# Shaping an antibody against a NifU C-terminal domain

This site poses a problem of mixed chemistry: its helices present leucine, proline and phenylalanine side chains alongside glutamate, lysine and small polar residues. A binder has to cover the oily surface while accommodating the charges beside it. The target is a NIF system FeS cluster assembly NifU C-terminal domain-containing protein from Bacteroidota, and the binder is an antibody Fv.

Target sequence: MSIDKKEIEIKVLDSLDELRPFFHADGGDMEFVEVQDDGTVIVRLLGSCSDCSMSSMTLKTGVEETIKKNCPQVKRVIGVNMPSTI

Starting design: VH: EVQLVESGGGLVQPGRSLRLSCTASGFMFTTYFMSWVRQAPGKGLEWVAEIAPLILGYHTEYAESVKGRFTISRDDSKSIVYLQMNSLRTEDTALYYCTRIGQEYDEDLKRIIKAMDVWGKGTTVTVSS VL: DIQMTQSPSSVSASVGDRVTITCRASQSVGILVNWYQQKPGKAPKLLIYAASNLQSGVPSRFSGSGSGTDFTLTISSLQPEDFASYFCQQTNSYPYTFGGGTKVEME

Modelled complex:
């Protein structure tokens, strides 16, 4: 994997950019932080994405599944400010 | 290049079923609303159905004229949108277009603005005895 | 359902003419009206979204205006490739209804 982290970052950033209208419509945002060697992607949740207004598993699951479909090397997506899958 | 290619149209008798497919390429399919719009011969455009992206739970909406008979669905792994058409009627005769819905957040309105920014060439459905 | 009443149903015009097409919604749709062009035998093409925003790649002779219930599409100087049918559409609420169309044809 060592050479694929840049590719993963690019694809994740692209996915987040495409999803950003939905984040903004919900009153929040997400930022890429890093990709780890095991395929775990770390993001930072902002605004409503970090609180109860985005506690729905549907939105957070949709982000993870969208990223995984666009970048199969990604195993999971975790919020740095959350204890579980975003 | 962004493309939508419809298939599955044909001639069928009233009361029968038909399944349309729309294969998408050249864009991040998983993040878009997709829809079907039809046009009867010599007539205007009629919105038929819409399906939301996964982030919005694949929510669907239908025109009243097709509700209960048509089902829109999608397979994100294949980048395909489907329209299952059951209990077909002669008034369902039309050219069926697959559309991608362009999506832009408007800060002043605080909502997503939608427009059908990509259209396929359509597939013809003829329902006739 | 929101009715979109489009007028005129057809217009005969010459190259160089200014053409104005109107669309009236049966209730307010804010600015959520799109305009499409359809040439014979072809799929519709998006021209204007959200009343007045020009889609990328669309010539600047096309413009849109309006809010609430009254909307217009204007072609400032008609070109040979502009002879086509034009449709408005509201996206304020489901179902996303289209106007009945306006055919712009050569005089």
């Amino acid at each position: 994997m060592s050479i694929d982290k840049k590719e993963i970052e690019i694809k994740v950033l692209d996915s987040l950019d495409e999803l950003r209208p939905f984040f903004h419509a919900d009153g929040g945002d997400m930022e890429f932080v890093e990709v780890q060697d095991d395929g775990t992607v770390i993001v930072r949740l902002l605004g409503s994405c970090s609180d109860c207004s985005m506690s729905s598993m549907t939105l957070k699951t949709g982000v993870e599944e969208t990223i995984k479909k666009n970048c199969p090397q990604v195993k999971r997506v975790i919020g740095v400010n959350m204890p579980s899958t975003i | 290049e962004v493309q939508l290619v419809e298939s599955g149209g044909g001639l069928v008798q009233p009361g029968r079923s038909l399944r349309l497919s729309c294969t998408a390429s050249g864009f991040m399919f998983t993040t878009y609303f997709m829809s079907w719009v039809r046009q009867a011969p010599g007539k205007g455009l009629e919105w038929v159905a819409e399906i939301a992206p996964l982030i919005l739970g694949y929510h669907t909406e239908y025109a009243e004229s097709v509700k209960g008979r048509f089902t829109i669905s999608r397979d994100d792994s294949k980048s395909i949108v489907y329209l299952q058409m059951n209990s077909l009627r002669t008034e369902d005769t039309a050219l069926y277009y697959c559309t991608r819905i362009g999506q832009e957040y408007d800060e002043d309105l605080k909502r997503i603005i939608k427009a059908m920014d990509v259209w396929g060439k359509g597939t013809t459905v003829t329902v006739s005895s | 359902d929101i009715q979109m009443t489009q007028s005129p149903s057809s217009v005969s015009a010459s190259v160089g003419d200014r053409v104005t097409i109107t669309c009236r919604a049966s209730q307010s749709v804010g600015i959520l009206v799109n305009w499409y062009q359809q040439k014979p035998g072809k799929a519709p093409k998006l021209l204007i979204y959200a009343a007045s925003n020009l889609q990328s790649g669309v010539p600047s002779r096309f413009s849109g205006s309006g809010s609430g219930t009254d909307f217009t599409l204007t072609i400032s100087s008609l070109q040979p490739e502009d002879f086509a049918s034009y449709f408005c559409q509201q996206t304020n609420s489901y179902p996303y209804t289209f106007g009945g169309g306006t055919k712009v044809e050569m005089e």

All structures and binding outcomes here are computed, not measured. Residues are numbered sequentially along each chain, not by an antibody scheme. Each step modifies the current lead, initially the starting design.

## 1. Heavy-chain T30→V

Q: If heavy-chain T30→V is made, does binding suffer?

A: No, predicted binding improves. In CDR-H1, threonine hydrogen-bonds to target N70, whereas the similarly sized valine rests against target K69. Lysine's hydrocarbon stem may suit a nonpolar neighbour. The variant becomes the current lead.

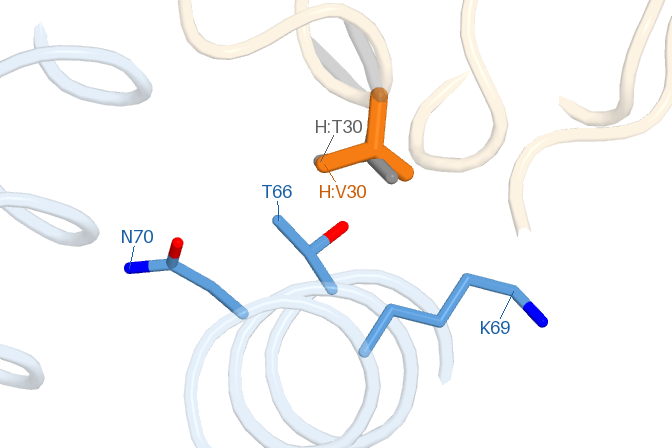
Heavy-chain T30→V, with the old side chain gray, the new one orange, and target T66, K69 and N70 blue. In every panel, a dashed line is a polar contact in that particular model; the description keeps to bonds found in a majority of the models.

## 2. Heavy-chain F33→Y and Y105→D

Q: Suppose heavy-chain F33→Y and Y105→D are introduced. What happens to binding?

A: It is predicted to weaken sharply. In the lead, F33 in CDR-H1 meets target F22, and Y105 in CDR-H3 covers target P21, H24 and A25. The variant cannot be placed reliably and is dropped. Added polarity may disrupt this packing, but either substitution could be responsible.

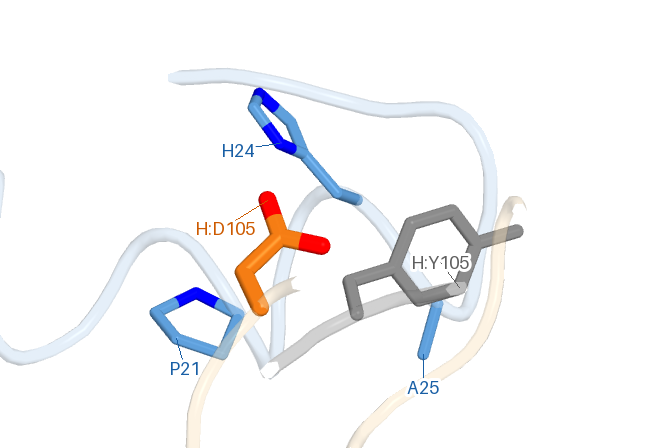
Heavy-chain Y105→D beside target P21, H24 and A25.

## 3. Heavy-chain Y32→F

Q: Relative to the current lead, is the heavy-chain Y32→F variant a tighter or looser binder?

A: Far looser, by prediction. This CDR-H1 tyrosine only grazes target E18, yet removing its hydroxyl leaves no dependable model of the complex. So light a contact does not explain the loss. Tyrosine stays.

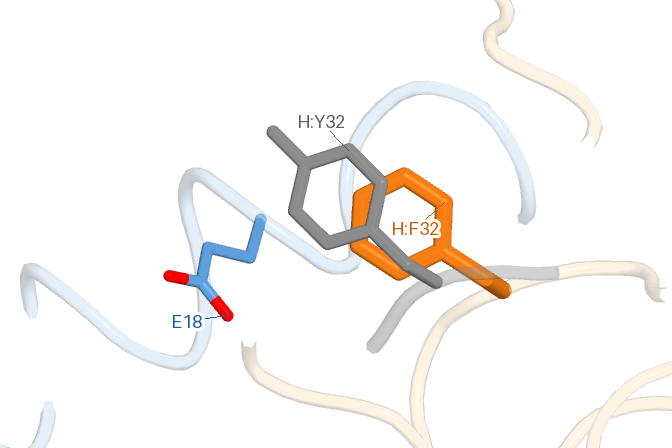
Heavy-chain Y32→F beside target E18.

## 4. Heavy-chain I55→V and G57→L

Q: Heavy-chain I55→V with G57→L: keep or toss?

A: Either, as predicted binding is about the same. In CDR-H2, valine retains isoleucine's contacts with target L19, F22 and G62 but loses L59. Leucine reaches target T58, where glycine has no steady partner. These changes may be minor or may cancel, and the lead is unchanged.

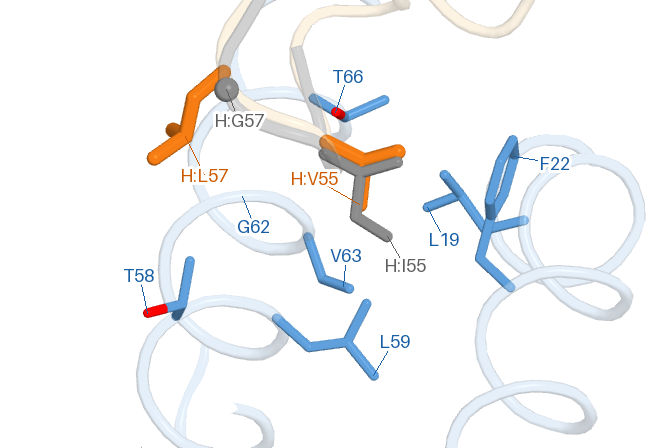
Heavy-chain I55→V and G57→L with target L19, F22, T58, L59 and G62.

## 5. Heavy-chain I55→Y

Q: Is heavy-chain I55→Y any cause for concern?

A: Yes, binding is predicted to worsen greatly. Isoleucine nestles among target L19, F22, L59 and G62, while the tyrosine variant finds no convincing placement. Its large, polar-tipped ring probably fits this hydrophobic patch poorly. Isoleucine stays.

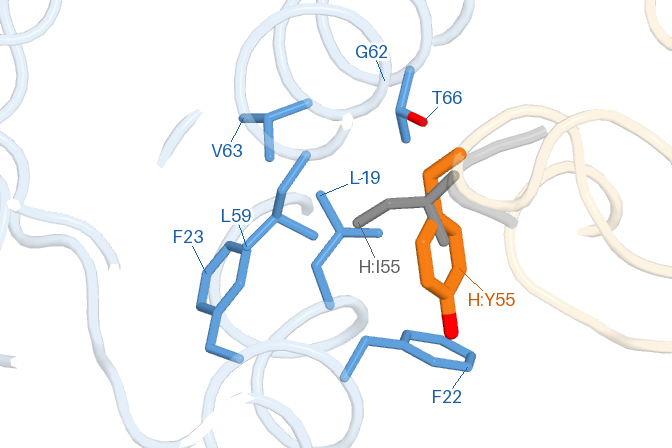
Heavy-chain I55→Y laid onto the earlier design's pose, among target L19, F22, F23, L59 and G62.

## 6. Heavy-chain M28→S

Q: How does heavy-chain M28→S compare with the current lead?

A: It is predicted to underperform. Methionine in CDR-H1 lies along target D14, S15, E18 and N70. Serine is probably too short to cover that surface, although the variant's position is too uncertain to assign contacts. Methionine stays.

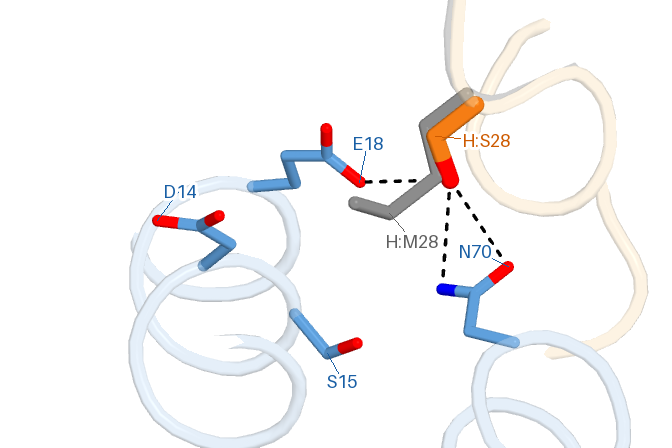
Heavy-chain M28→S near target D14, S15, E18 and N70.

## 7. Heavy-chain A115→S and light-chain N92→S

Q: If heavy-chain A115→S and light-chain N92→S are made, does binding suffer?

A: No, computed binding improves. These positions, in CDR-H3 and CDR-L3 respectively, have no consistent contact with the target before or after. Contacts therefore do not explain the gain, and neither substitution can be credited alone. Both are carried forward.

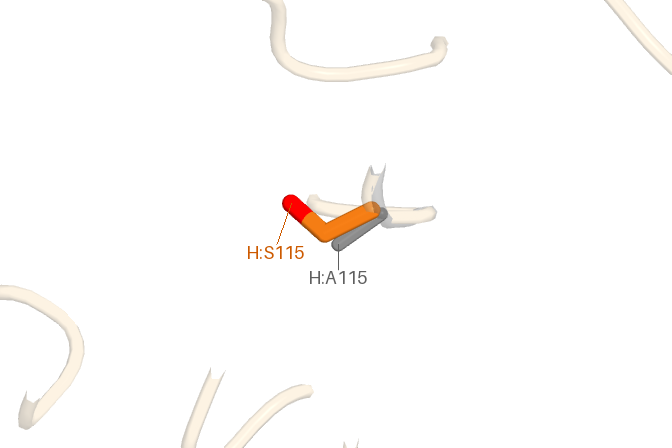
Heavy-chain A115→S, with no target residue near enough to draw.

## 8. Heavy-chain V30→I and I112→E

Q: Suppose heavy-chain V30→I and I112→E are introduced. What happens to binding?

A: It is expected to weaken. V30 only brushes target T66, K69 and N70, while I30 settles against E65, T66 and K69. In CDR-H3, glutamate gives up I112's packing with target P21, F22 and A25.

Elsewhere, heavy-chain L54 trades target K69 for G62, heavy-chain D76 loses target K69, and heavy-chain Y105 loses target P21. A charge facing nonpolar surface is a plausible cause, but this step does not isolate it. Neither substitution is kept.

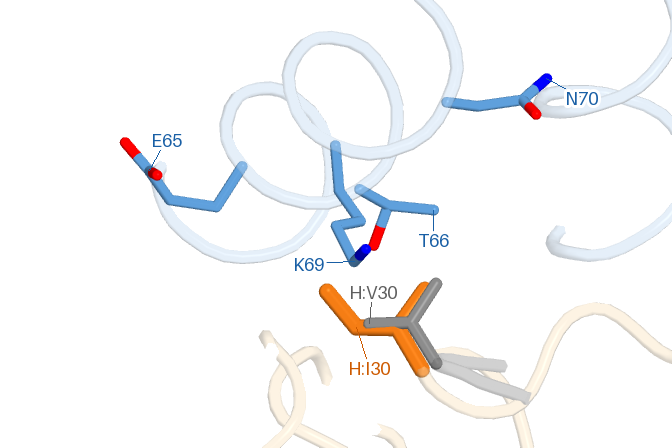
Heavy-chain V30→I beside target E65, T66, K69 and N70.

## 9. Heavy-chain M28→S and Y58→W

Q: With heavy-chain M28→S and Y58→W, is binding tighter or looser than the current lead's?

A: Looser, by prediction. Serine hydrogen-bonds to target E18 but forfeits methionine's packing across D14, S15, E18 and N70. In CDR-H2, tryptophan loses tyrosine's glancing contact with target K69. Together with step 6, this suggests that the hydrogen bond is a poor replacement for broad coverage. The lead stands.

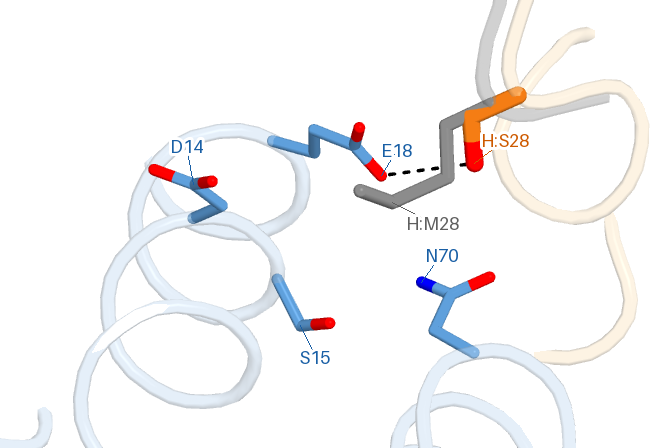
Heavy-chain M28→S with target D14, S15, E18 and N70.

## 10. Heavy-chain F33→V

Q: Heavy-chain F33→V: keep or toss?

A: Toss, because predicted binding is far worse. Phenylalanine leans on target F22, and with valine no reliable bound arrangement emerges. Both are hydrophobic, so the ring's reach or shape probably matters.

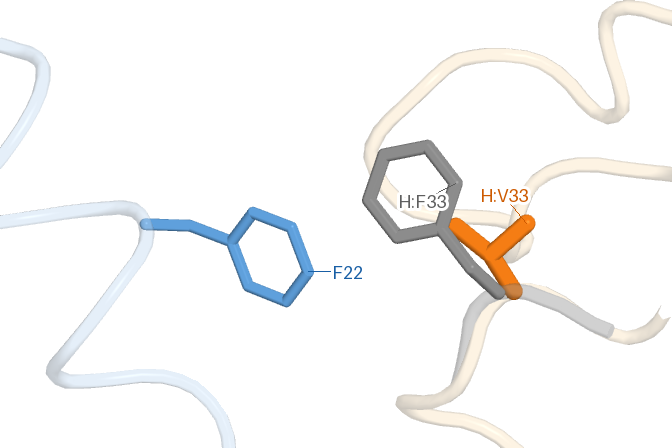
Heavy-chain F33→V beside target F22.

## 11. Heavy-chain Y32→R

Q: Is heavy-chain Y32→R any cause for concern?

A: No, it is predicted to enhance binding. Tyrosine's faint touch on target E18 becomes a salt bridge, with positive arginine meeting negative glutamate. Given step 3, this position seems to prefer a polar tip, especially a positive one. R32 joins the lead.

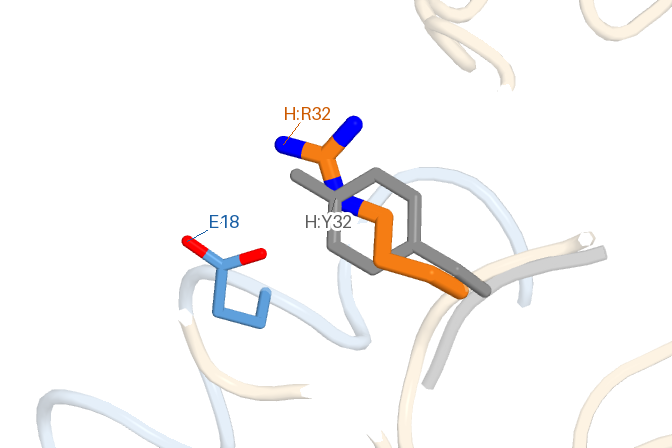
Heavy-chain Y32→R beside target E18.

## 12. Heavy-chain Q103→I

Q: How does heavy-chain Q103→I compare with the current lead?

A: It roughly matches the lead in predicted binding. Glutamine in CDR-H3 contacts target F22, and isoleucine covers P21 as well. Heavy-chain T31 also gains a hydrogen bond to target E18. The added contacts bring no clear benefit, so the lead is unchanged.

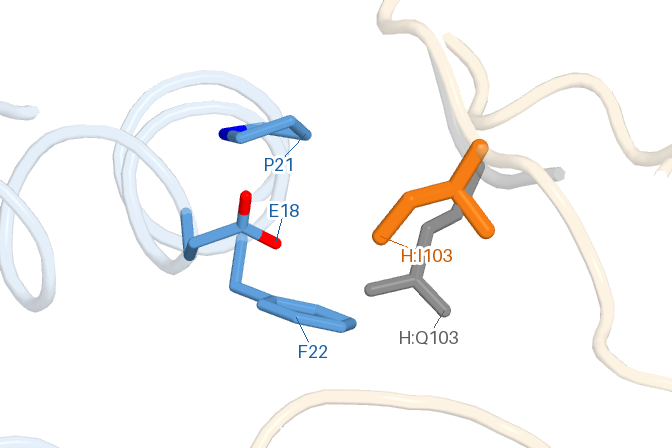
Heavy-chain Q103→I near target E18, P21 and F22.

## 13. Heavy-chain G57→F and Q103→I

Q: If heavy-chain G57→F and Q103→I are made together, does binding suffer?

A: No, modelled binding improves. Where glycine makes no lasting contact, phenylalanine spreads over target T58, T61 and G62. I103 again adds target P21 to F22, heavy-chain T31 hydrogen-bonds to target E18, and heavy-chain V30 gains packing against target T66.

Since Q103→I alone changes little, the gain points to F57, at least alongside I103. A flat ring plausibly suits a helix face of small side chains. Both substitutions enter the lead.

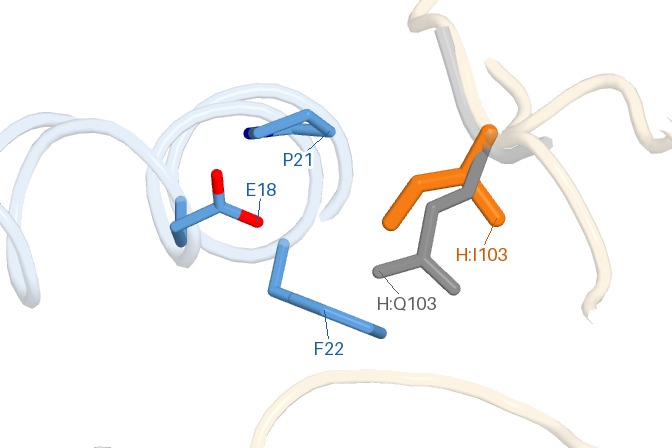
Heavy-chain Q103→I with target E18, P21 and F22.

## 14. Heavy-chain I55→G

Q: Suppose heavy-chain I55→G is introduced. What happens to binding?

A: It is predicted to weaken drastically. Glycine removes the side chain that meets target L19, F22, L59 and G62, and the complex can no longer be modelled with confidence. An unfilled hollow or a floppier loop could be responsible. Isoleucine stays.

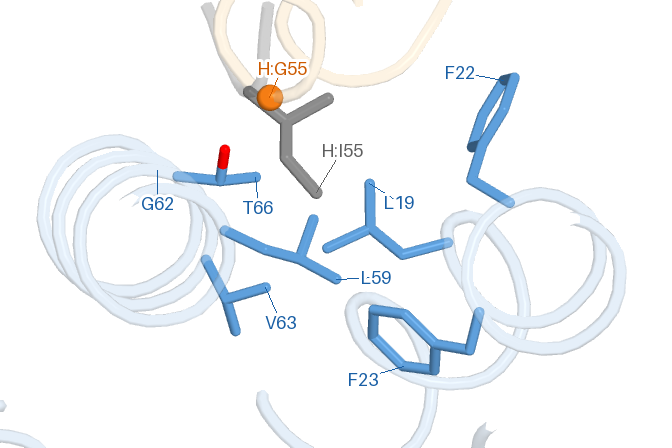
Heavy-chain I55→G among target L19, F22, L59 and G62.

## 15. Heavy-chain I55→V

Q: Relative to the current lead, is the heavy-chain I55→V variant tighter or looser?

A: Neither, as predicted affinity is about equal. Valine keeps target L19, F22 and G62 and exchanges L59 for V63. Set against tyrosine and glycine, this suggests a need for a medium-sized, branched hydrophobic side chain. The lead retains isoleucine.

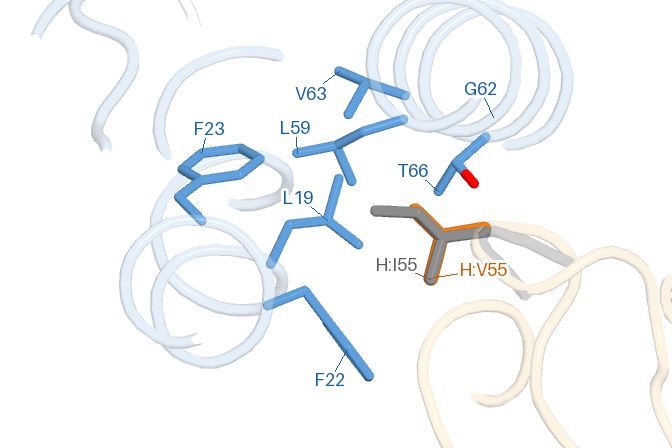
Heavy-chain I55→V among target L19, F22, L59, G62 and V63.

## 16. Heavy-chain I55→V and F57→L

Q: Heavy-chain I55→V with F57→L: keep or toss?

A: Toss, because computed binding worsens. Valine loses target L59, and leucine holds target T58 but lets go of T61 and G62. Valine alone is tolerated in step 15, so the loss probably comes from removing the ring's wider coverage.

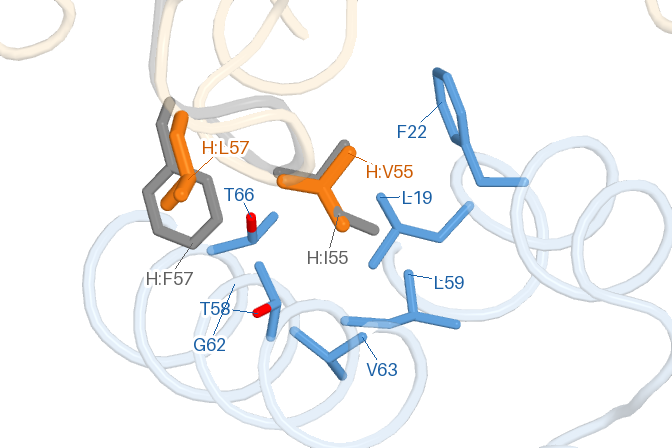
Heavy-chain I55→V and F57→L with target L19, F22, T58, L59 and G62.

## 17. Heavy-chain L54→I and Y105→S

Q: Are heavy-chain L54→I and Y105→S any cause for concern?

A: Yes, binding is predicted to worsen. In CDR-H2, isoleucine adds target T66 to leucine's contacts with E65 and K69. Serine keeps target P21 and hydrogen-bonds to H24, but lacks tyrosine's packing with H24 and A25. Heavy-chain V30 also loses target T66, and heavy-chain F57 loses target G62. Either the missing ring or the shifted packing could be responsible. The lead stands.

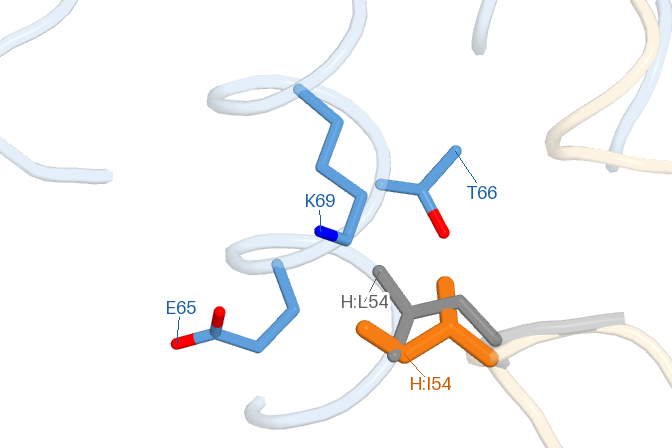
Heavy-chain L54→I beside target E65, T66 and K69.

## 18. Heavy-chain V30→T and I55→V

Q: How does heavy-chain V30→T with I55→V compare with the current lead?

A: It is predicted to bind about equally well. Threonine trades packing against target T66 and K69 for a hydrogen bond to N70. V55 loses target L59, and heavy-chain T31 loses its hydrogen bond to target E18. The advantage of V30 in step 1 is not evident here, so it may depend on the surrounding sequence. Neither substitution is kept.

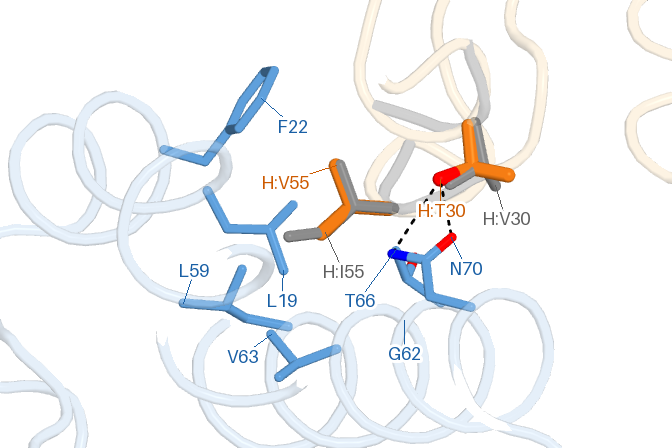
Heavy-chain V30→T and I55→V with target L19, F22, L59, G62, T66 and N70.

## The resulting design

The best design comes from step 13, with a confidently modelled interface and far better predicted binding than the start. It carries heavy-chain T30→V, Y32→R, G57→F, Q103→I and A115→S, plus light-chain N92→S.

Final design: VH: EVQLVESGGGLVQPGRSLRLSCTASGFMFVTRFMSWVRQAPGKGLEWVAEIAPLILFYHTEYAESVKGRFTISRDDSKSIVYLQMNSLRTEDTALYYCTRIGIEYDEDLKRIIKSMDVWGKGTTVTVSS VL: DIQMTQSPSSVSASVGDRVTITCRASQSVGILVNWYQQKPGKAPKLLIYAASNLQSGVPSRFSGSGSGTDFTLTISSLQPEDFASYFCQQTSSYPYTFGGGTKVEME

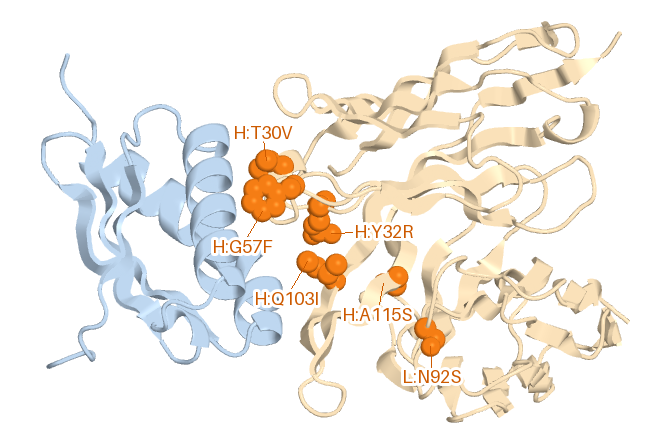
The final complex, with the target pale blue, the binder pale orange and side chains that differ from the start as orange spheres.

## What this target wants

The predictions favor hydrophobic coverage around target F22, supplied by heavy-chain F33, P53, I55, L56, I103 and I112. The clearest preferences there are for phenylalanine over valine at 33, and for isoleucine or valine at 55. Heavy-chain Y105 extends the coverage across target P21, H24 and A25.

Around this core, they favor a long nonpolar side chain at heavy-chain 28, arginine at 32 facing target E18, and an aromatic ring at 57 over target T58, T61 and G62. Heavy-chain 30 accepts valine or, in some settings, threonine.

On the heavy chain, the predictions argue against glycine or tyrosine at 55, serine at 28, phenylalanine at 32 and valine at 33. Aspartate or serine at 105 and glutamate at 112 also look unfavorable, though each appears only alongside another substitution.